# Fitting a minibinder to a nucleotide-diphospho-sugar transferase domain

The target is a nucleotide-diphospho-sugar transferase domain-containing protein from Pseudomonadota. Its site is built from helices and loops, with a pair of tryptophans, an acidic loop and a stretch rich in arginine and lysine.

Target sequence: MIAAFFTRDSVYEAEKNRFLRSAELLGLPADVVPIESTGSWVRNAAMKPRVLAALRGKHRGPLLYVDVDAVFHRNPWPELLSLDCDIAAYYEPEGHLLSGTLLINDTAAAAALLEAWARACAADPEAWDQVVLERLIAEDAARAQPRYRLCRLPVAFCWIFDKTNNESCDAVHIEHLQASREVRQRKRVFGRPGKAVRRRRERAVAIEQVLFGPEPERGAAARQ

The starting binder has 64 residues: DFDFDFDFDDDFDDAERYAQKFLRKFRENGGISPEEKKKERTAILDAFIQNGLQPAYLEFRRLL

Predicted starting complex, target first:
Amino acid sequence: MIAAFFTRDSVYEAEKNRFLRSAELLGLPADVVPIESTGSWVRNAAMKPRVLAALRGKHRGPLLYVDVDAVFHRNPWPELLSLDCDIAAYYEPEGHLLSGTLLINDTAAAAALLEAWARACAADPEAWDQVVLERLIAEDAARAQPRYRLCRLPVAFCWIFDKTNNESCDAVHIEHLQASREVRQRKRVFGRPGKAVRRRRERAVAIEQVLFGPEPERGAAARQ
Amino acid sequence: DFDFDFDFDDDFDDAERYAQKFLRKFRENGGISPEEKKKERTAILDAFIQNGLQPAYLEFRRLL
């Protein structure tokens, strides 16, 4: 099952619409959970472990979490279903886990990791959720008897169009559009959009023409 | 004024350098009282997280 969550009455409503349309065109079922904003970006992001723990209990089989400000270009399941792990995530070349795309297999160890992640974030309300998850995985791997099996995802599952440090990628499955650029723009007093927001908006327009245009076929997805 | 405008539109690499300069000033000058630090903490954390500045985030957490 593909899963995401979004905050009601926010910039993420438009993000949710693109996310759902891109999944629909590929025939991908998705469960997108609406939540109420806490008034803080840190606290809203810290809800991710709790929402994922609930979704793990709700759904049988593999759970693919994707941030709602992403779109699907290609069916991710053929490659992901072959992974023999409890959790899979993309790590940047610098060694940092990105929590924007997470494969969570239907294992007791994966469920236990989600519960540990939720507990650690609840105990530290200023915690960045992906920093906590990265730490928990690293600490477990250092044990005499590790409990969690990790796979590393290719950048094709966590791709960003204007990142200069992206690895070479022949085919993109999941592209992240970074709606945080829009949240920052709304806080600017003078209202003039910055270059990063403009690049994102231009990319989003190009994607929307494919998703909502008169010719909705995506040749790569049709060939799979 | 800790509302530093991270205008990252030109260069993502400059964002990390800007954040490290801010942290050095924050550490050296004590230009913010403990009370001001507490009031601004969430906004600074949000700025680092929203811009993906993990080294700056971790350094700021150590200073608190």

Every structure and outcome described here comes from computational prediction, and none from experiment.

At the start, the binder's second helix lies against target Trp41 and Val42. Its third helix meets target His96, Trp128 and the acidic loop carrying Asp124 and Glu126, while its aspartate-rich N-terminal loop reaches target Arg184 and Lys195. Each mutant is made from the best design so far, the incumbent, and compared with it. Substitutions are always in the binder, and residues numbered above 64 always belong to the target.

## The helices and the acidic loop

The first mutant combines Leu45→Ile, Asp46→Met and Gln54→Lys. Leu45 rests against Glu126, and Asp46 lies on target Trp41 while hydrogen bonding to the backbone of target Val42. Gln54 hydrogen bonds to His96 and touches Trp128 and Val131. Predicted affinity is much lower, and the binder has no reliable placement. One plausible cause is that methionine cannot replace the aspartate's backbone hydrogen bond, though the three effects cannot be separated.

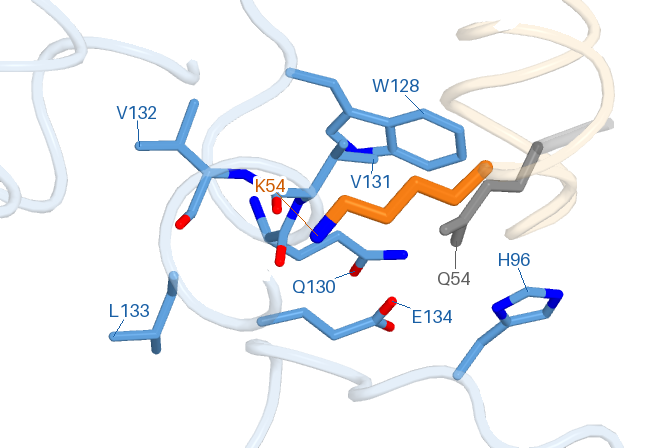
Gln54→Lys is overlaid on the earlier pose near target His96, Trp128, Val131 and Glu134, with the old side chain gray, the new one orange and the target's residues blue. Throughout, dashed lines are the polar contacts of just the one model drawn; the text goes by what most predictions agree on, which may be fewer bonds.

Next come Tyr57→Phe, Arg61→Leu and Leu64→Tyr. Tyr57 leans on Trp128 and hydrogen bonds to the backbones of Glu126 and Trp128. Arg61 forms a salt bridge with Asp124 and bonds to the Glu126 backbone, while Leu64 has no steady partner. The result is far lower predicted affinity and an uncertain pose. Phenylalanine keeps the ring but lacks the hydroxyl, so together with Leu61 it probably leaves this helix little polar hold on the loop.

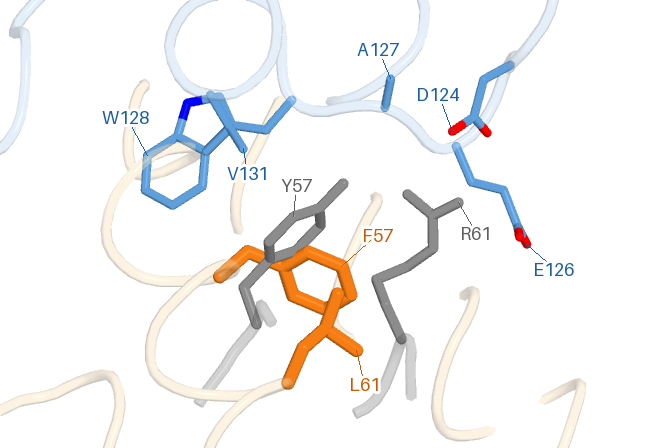
Tyr57→Phe and Arg61→Leu are overlaid on the earlier pose beside target Asp124, Glu126 and Trp128.

Asp10→Ser, Phe12→Gln and Arg61→Asp replace, in turn, a residue touching Lys195, one without steady contact, and the partner of Asp124. This mutant has lower predicted affinity, and its contacts cannot be read with confidence. An aspartate facing Asp124 and Glu126 would be expected to repel them.

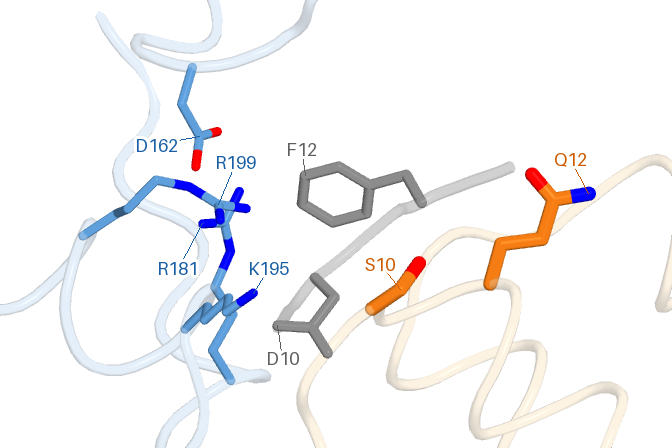
Asp10→Ser and Phe12→Gln are shown with target Asp162, Arg181, Lys195 and Arg199.

## Around target Trp41

Another mutant carries Phe22→Tyr, Ile49→Ala and Gln50→Met. Phe22 makes no lasting contact, Ile49 sits against target Trp41, Val42 and Trp128, and Gln50 touches the same Trp41 and makes a backbone hydrogen bond to Ser180. Predicted affinity is higher, and all three substitutions pass into the new incumbent.

Ala49 still touches both tryptophans, and Met50 extends from target Trp41 across Ser180, Val183 and Arg184. Tyr22 remains without a partner. Elsewhere, binder Asp5 gains a bond to the Val189 backbone, Asp9 pairs with Arg184, and Asp46 settles against target Ser40. A flexible nonpolar chain at 50 may fill this surface better, and a small residue at 49 may ease the helix into place, but neither is tested alone.

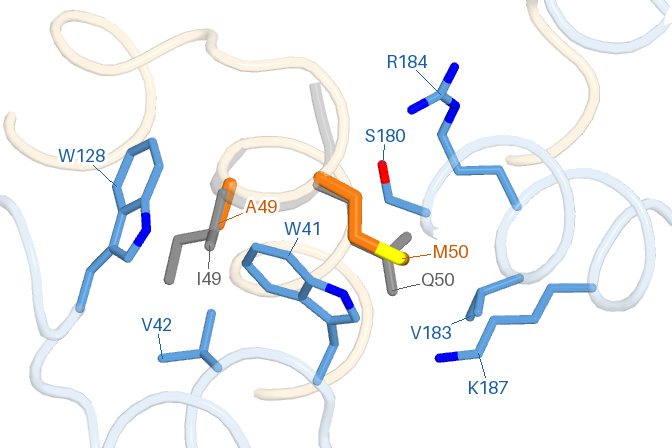
Gln50→Met and Ile49→Ala are shown among target Trp41, Trp128, Ser180, Val183 and Arg184.

On that background come Phe4→Asp, Asp7→Glu and Ala49→Leu. Phe4 grazes Arg188, Asp7 hydrogen bonds to the Lys195 backbone, and Ala49 meets the tryptophans. Predicted affinity is far lower, with no dependable pose. Leucine may crowd the rings. Since isoleucine is accommodated in the starting design, shape or the neighboring Met50 could matter as much as volume.

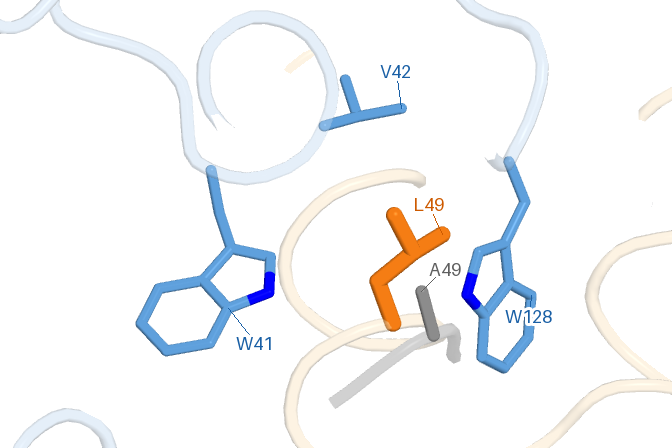
Ala49→Leu is shown beside target Trp41, Val42 and Trp128.

Asp9→Trp, Met50→Lys and Gln54→Leu alter the salt bridge to Arg184, the packing between target Trp41 and Val183, and the hydrogen bond to His96. The mutant comes out much lower in predicted affinity and finds no clear placement. Lysine would bring positive charge near Arg184 and Lys187, and leucine's side chain cannot bond to the histidine, so either could contribute.

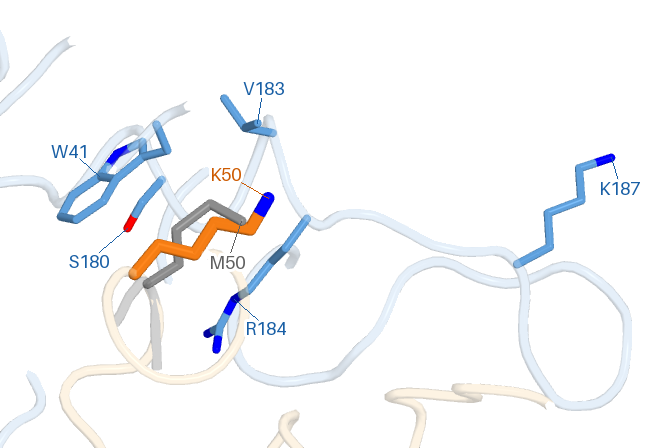
Met50→Lys is shown with target Trp41, Val183, Arg184 and Lys187.

The next set is Thr42→Ser, Asp46→Glu and Ala49→Leu. Binder Thr42 only brushes target Ser40 and Arg43, and Ala49 lies against the tryptophans. Asp46 now hydrogen bonds to target Ser40 and the backbones of target Trp41 and Val42, and pairs with Lys187. Predicted affinity is again much lower, and the pose is unresolved. Glutamate keeps the charge, but its extra methylene may overshoot those closely spaced partners. Leu49 is an equally reasonable suspect.

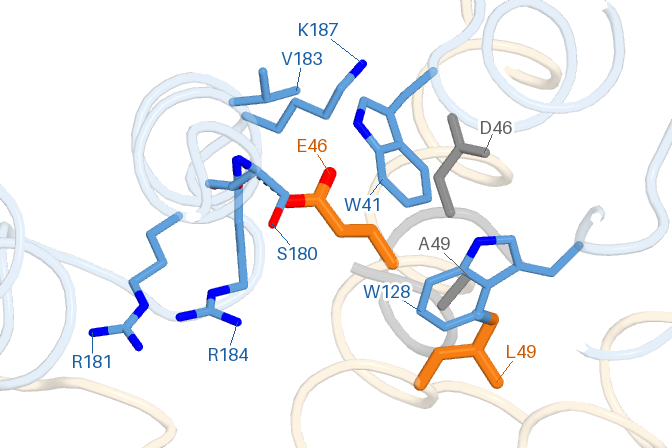
Asp46→Glu and Ala49→Leu are shown with target Trp41, Trp128, Ser180 and Lys187.

## The charged flanks and the surface between them

Asp5→Glu, Asp10→Asn and Arg61→Tyr involve both flanks. Asp5 bonds to Arg188 and the Val189 backbone, Asp10 pairs with Lys195, and Arg61 pairs with Asp124. Here predicted affinity is lower. Glu5 merely rests on Arg188, Asn10 skims Arg199, and Tyr61 hydrogen bonds to Asp124 and touches Ala127. Binder Thr42 gains a bond to Glu126, but Asp9 loses its bridge to Arg184. Weaker charge pairing on both flanks at once may explain the result.

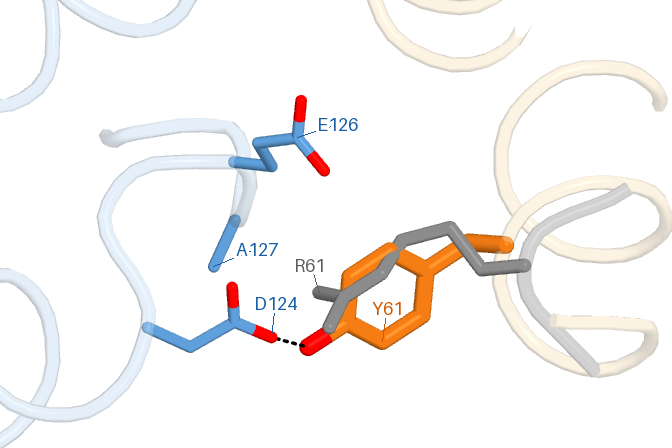
Arg61→Tyr is shown against target Asp124, Glu126 and Ala127.

With Asp7→Phe, Asp9→Thr and Arg61→Glu, the residues replaced are partners of the Lys195 backbone, Arg184 and Asp124, respectively. The combination gives lower predicted affinity. Phe7 finds no steady contact, Thr9 hardly reaches Arg184, and Glu61 sits close to the like-charged Asp124. Binder Arg41 picks up a bridge to Asp124, while Asp46 loses its bond to target Ser40. Repulsion at 61 would agree with the earlier aspartate mutant, although the loop's losses may also count.

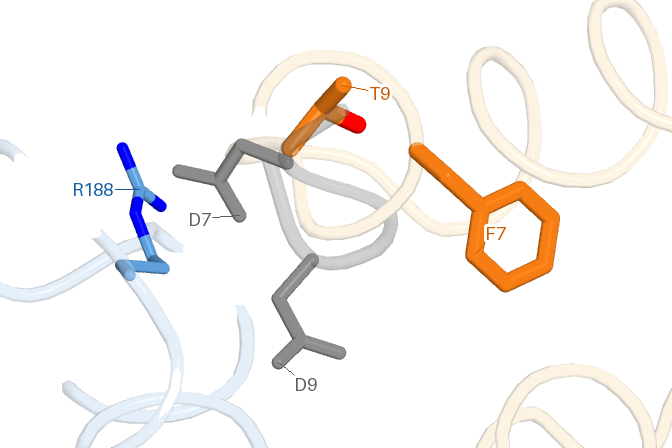
Asp9→Thr and Asp7→Phe are shown near target Arg188, with the old binder overlaid on the new pose.

Asp9→Glu, Asp46→Thr and Met50→Phe change the partner of Arg184 and two residues lying on target Trp41. Predicted affinity ends up far lower, and no trustworthy pose emerges. Threonine probably cannot reproduce the carboxylate's hydrogen bonds, and a rigid ring may not fit where methionine can bend.

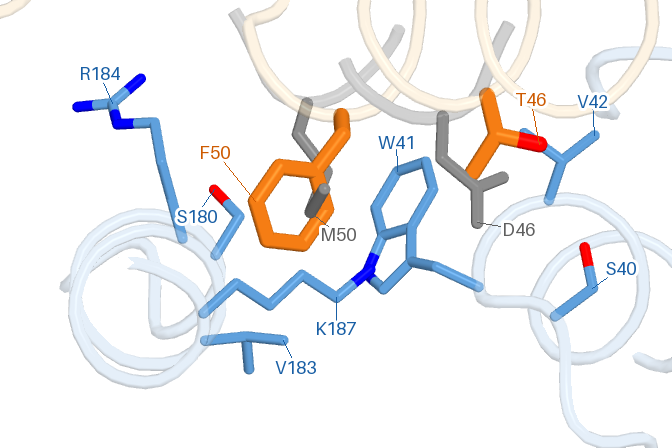
Met50→Phe and Asp46→Thr are shown with target Ser40, Trp41, Val42, Val183 and Lys187.

Then come Asp5→Tyr, Leu45→Asn and Arg61→Asn. Asp5 holds Arg188 and Val189, Leu45 touches Glu126, and Arg61 bridges to Asp124. Predicted affinity is essentially unchanged, so the incumbent stays. Tyr5 grazes Lys187 and Arg188, Asn45 bonds to the Glu126 backbone, and Asn61 has no steady partner. Binder Asp9 switches from Arg184 to Lys195, and Phe12 meets Asp162. The Arg61 salt bridge thus appears dispensable here, perhaps because new contacts compensate.

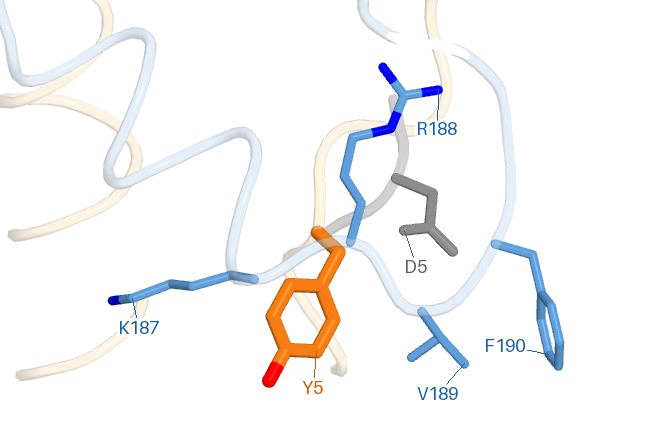
Asp5→Tyr is shown beside target Lys187, Arg188, Val189 and Phe190.

## Around target His96, Val131 and Ser180

Asp10→Pro, Leu45→Phe and Gln54→Glu replace residues that contact Lys195, Glu126 and His96, respectively. This gives much lower predicted affinity, with the binder's position left in doubt. Glu54 would put a negative charge near Glu134, though a stiffened loop or a bulky ring at 45 could also be responsible.

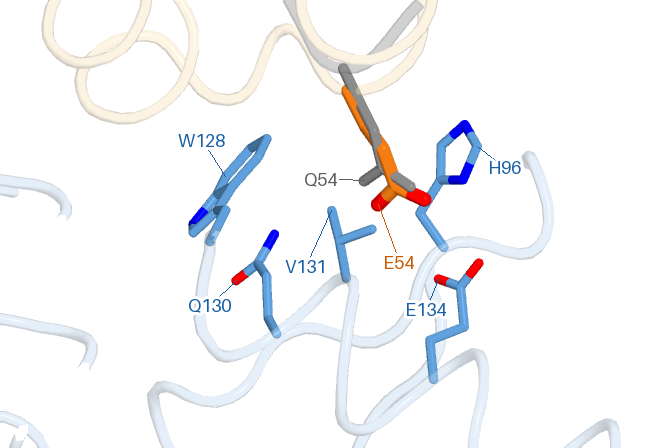
Gln54→Glu is shown among target His96, Trp128, Val131 and Glu134.

In the mutant with Glu16→Lys, Ile32→Leu and Met50→Glu, only the methionine has steady contacts beforehand, with target Trp41, Ser180, Val183 and Arg184. Predicted affinity is lower than the incumbent's. Glu50 keeps target Trp41 and Ser180 and gains a salt bridge to Lys187, but no longer covers Val183 or Arg184. Binder Asp5 and Asp9 also lose contacts. Nonpolar packing seems to be worth more here than an added charge pair.

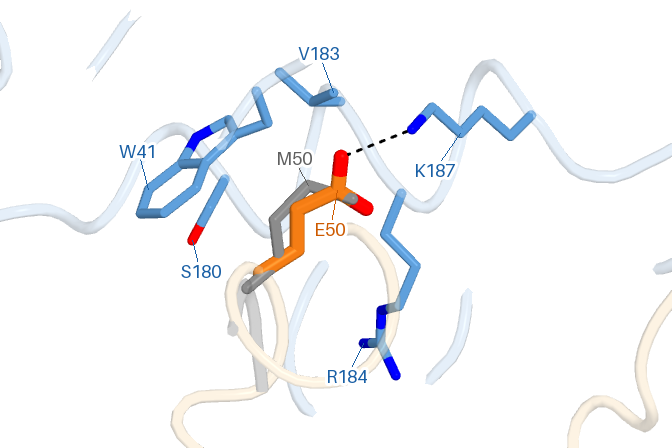
Met50→Glu is shown with target Trp41, Ser180, Val183, Arg184 and Lys187.

Leu45→Ile, Asn51→Ala and Gln54→Arg come next. Leu45 touches Glu126, Asn51 hydrogen bonds to Arg184, and Gln54 bonds to His96 beside Trp128 and Val131. The mutant has higher predicted affinity and becomes the incumbent.

Arg54 preserves the glutamine's contacts and adds a salt bridge to Glu134. Ile45 reaches target Val42 as well as Glu126, while Ala51 only brushes Arg184. Arginine plausibly suits the spot because its long chain packs while its guanidinium serves both histidine and glutamate. The first mutant also has Ile45 and a positive residue at 54, which suggests that its trouble lies with Met46, or that lysine cannot stand in for arginine.

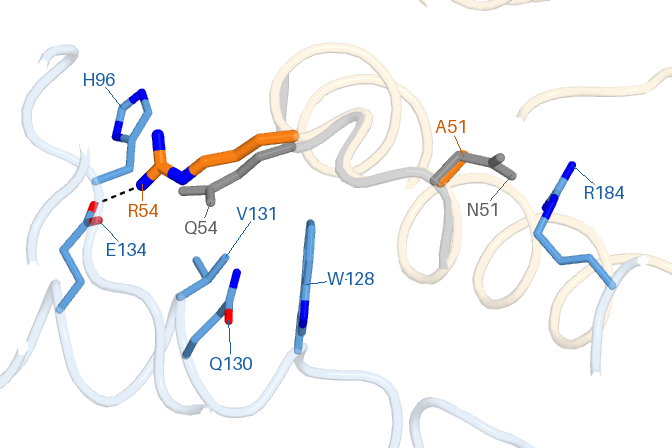
Gln54→Arg and Asn51→Ala are shown with target His96, Trp128, Val131, Glu134 and Arg184.

Gly30→Thr, Pro55→Ala and Leu58→Asp involve little of the interface: Leu58 grazes Val131, and the other two have no steady contact. Predicted affinity is higher, and these substitutions are carried forward too. The new residues touch the target no more than the old, so their contacts do not explain the gain. Farther away, binder Asp7 and Phe8 gain backbone hydrogen bonds to Arg188 and Arg184, and Asp10 meets Gly194. An indirect effect on the binder's shape is possible.

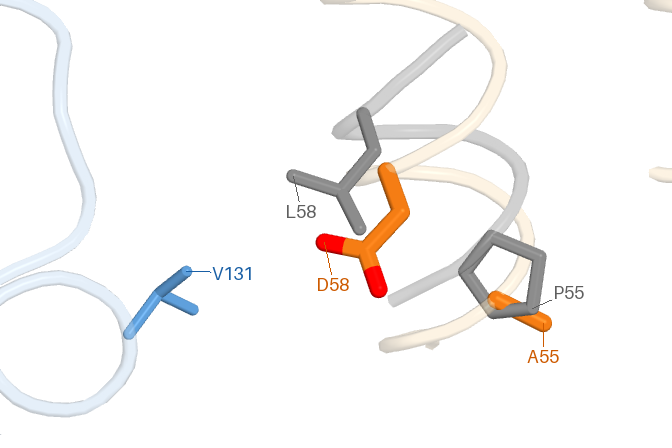
Leu58→Asp and Pro55→Ala are shown near target Val131.

## The whole interface

This incumbent is the best design of the run, with far higher predicted affinity than the start. It carries Phe22→Tyr, Gly30→Thr, Leu45→Ile, Ile49→Ala, Gln50→Met, Asn51→Ala, Gln54→Arg, Pro55→Ala and Leu58→Asp.

Final sequence: DFDFDFDFDDDFDDAERYAQKYLRKFRENTGISPEEKKKERTAIIDAFAMAGLRAAYDEFRRLL

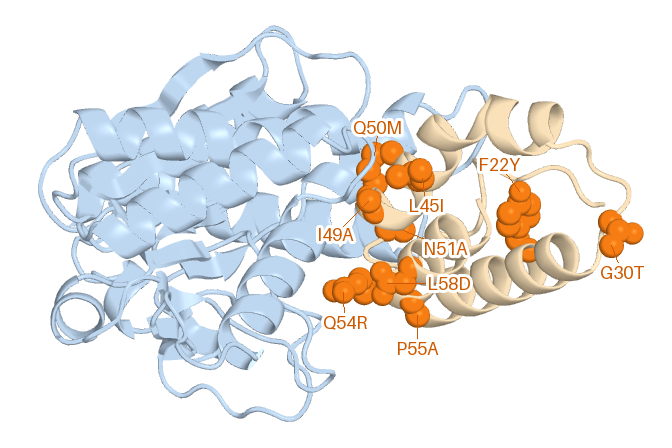
The final complex is shown with the target pale blue, the binder pale orange and the side chains that differ from the start as orange spheres.

Because the substitutions come in groups, the preference at any one position is an inference. On the binder's second helix, the predictions favor a short carboxylate at 46 for target Ser40 and the adjoining backbone, a small residue at 49 against the tryptophans, and a flexible nonpolar chain at 50 reaching Val183. Isoleucine at 45 suits target Val42. On the third helix, they favor arginine at 54 for His96 and Glu134, and tyrosine at 57, whose ring and hydroxyl can both engage the Trp128 loop.

On the flanks, they favor complementary charge, with binder Arg41 and Arg61 facing the acidic loop and an acidic N-terminal loop along the target's basic stretch, although individual salt bridges can be traded. They disfavor designs that replace Asp46 or put leucine at 49, a charged or aromatic residue at 50, or an acid at 54 or 61.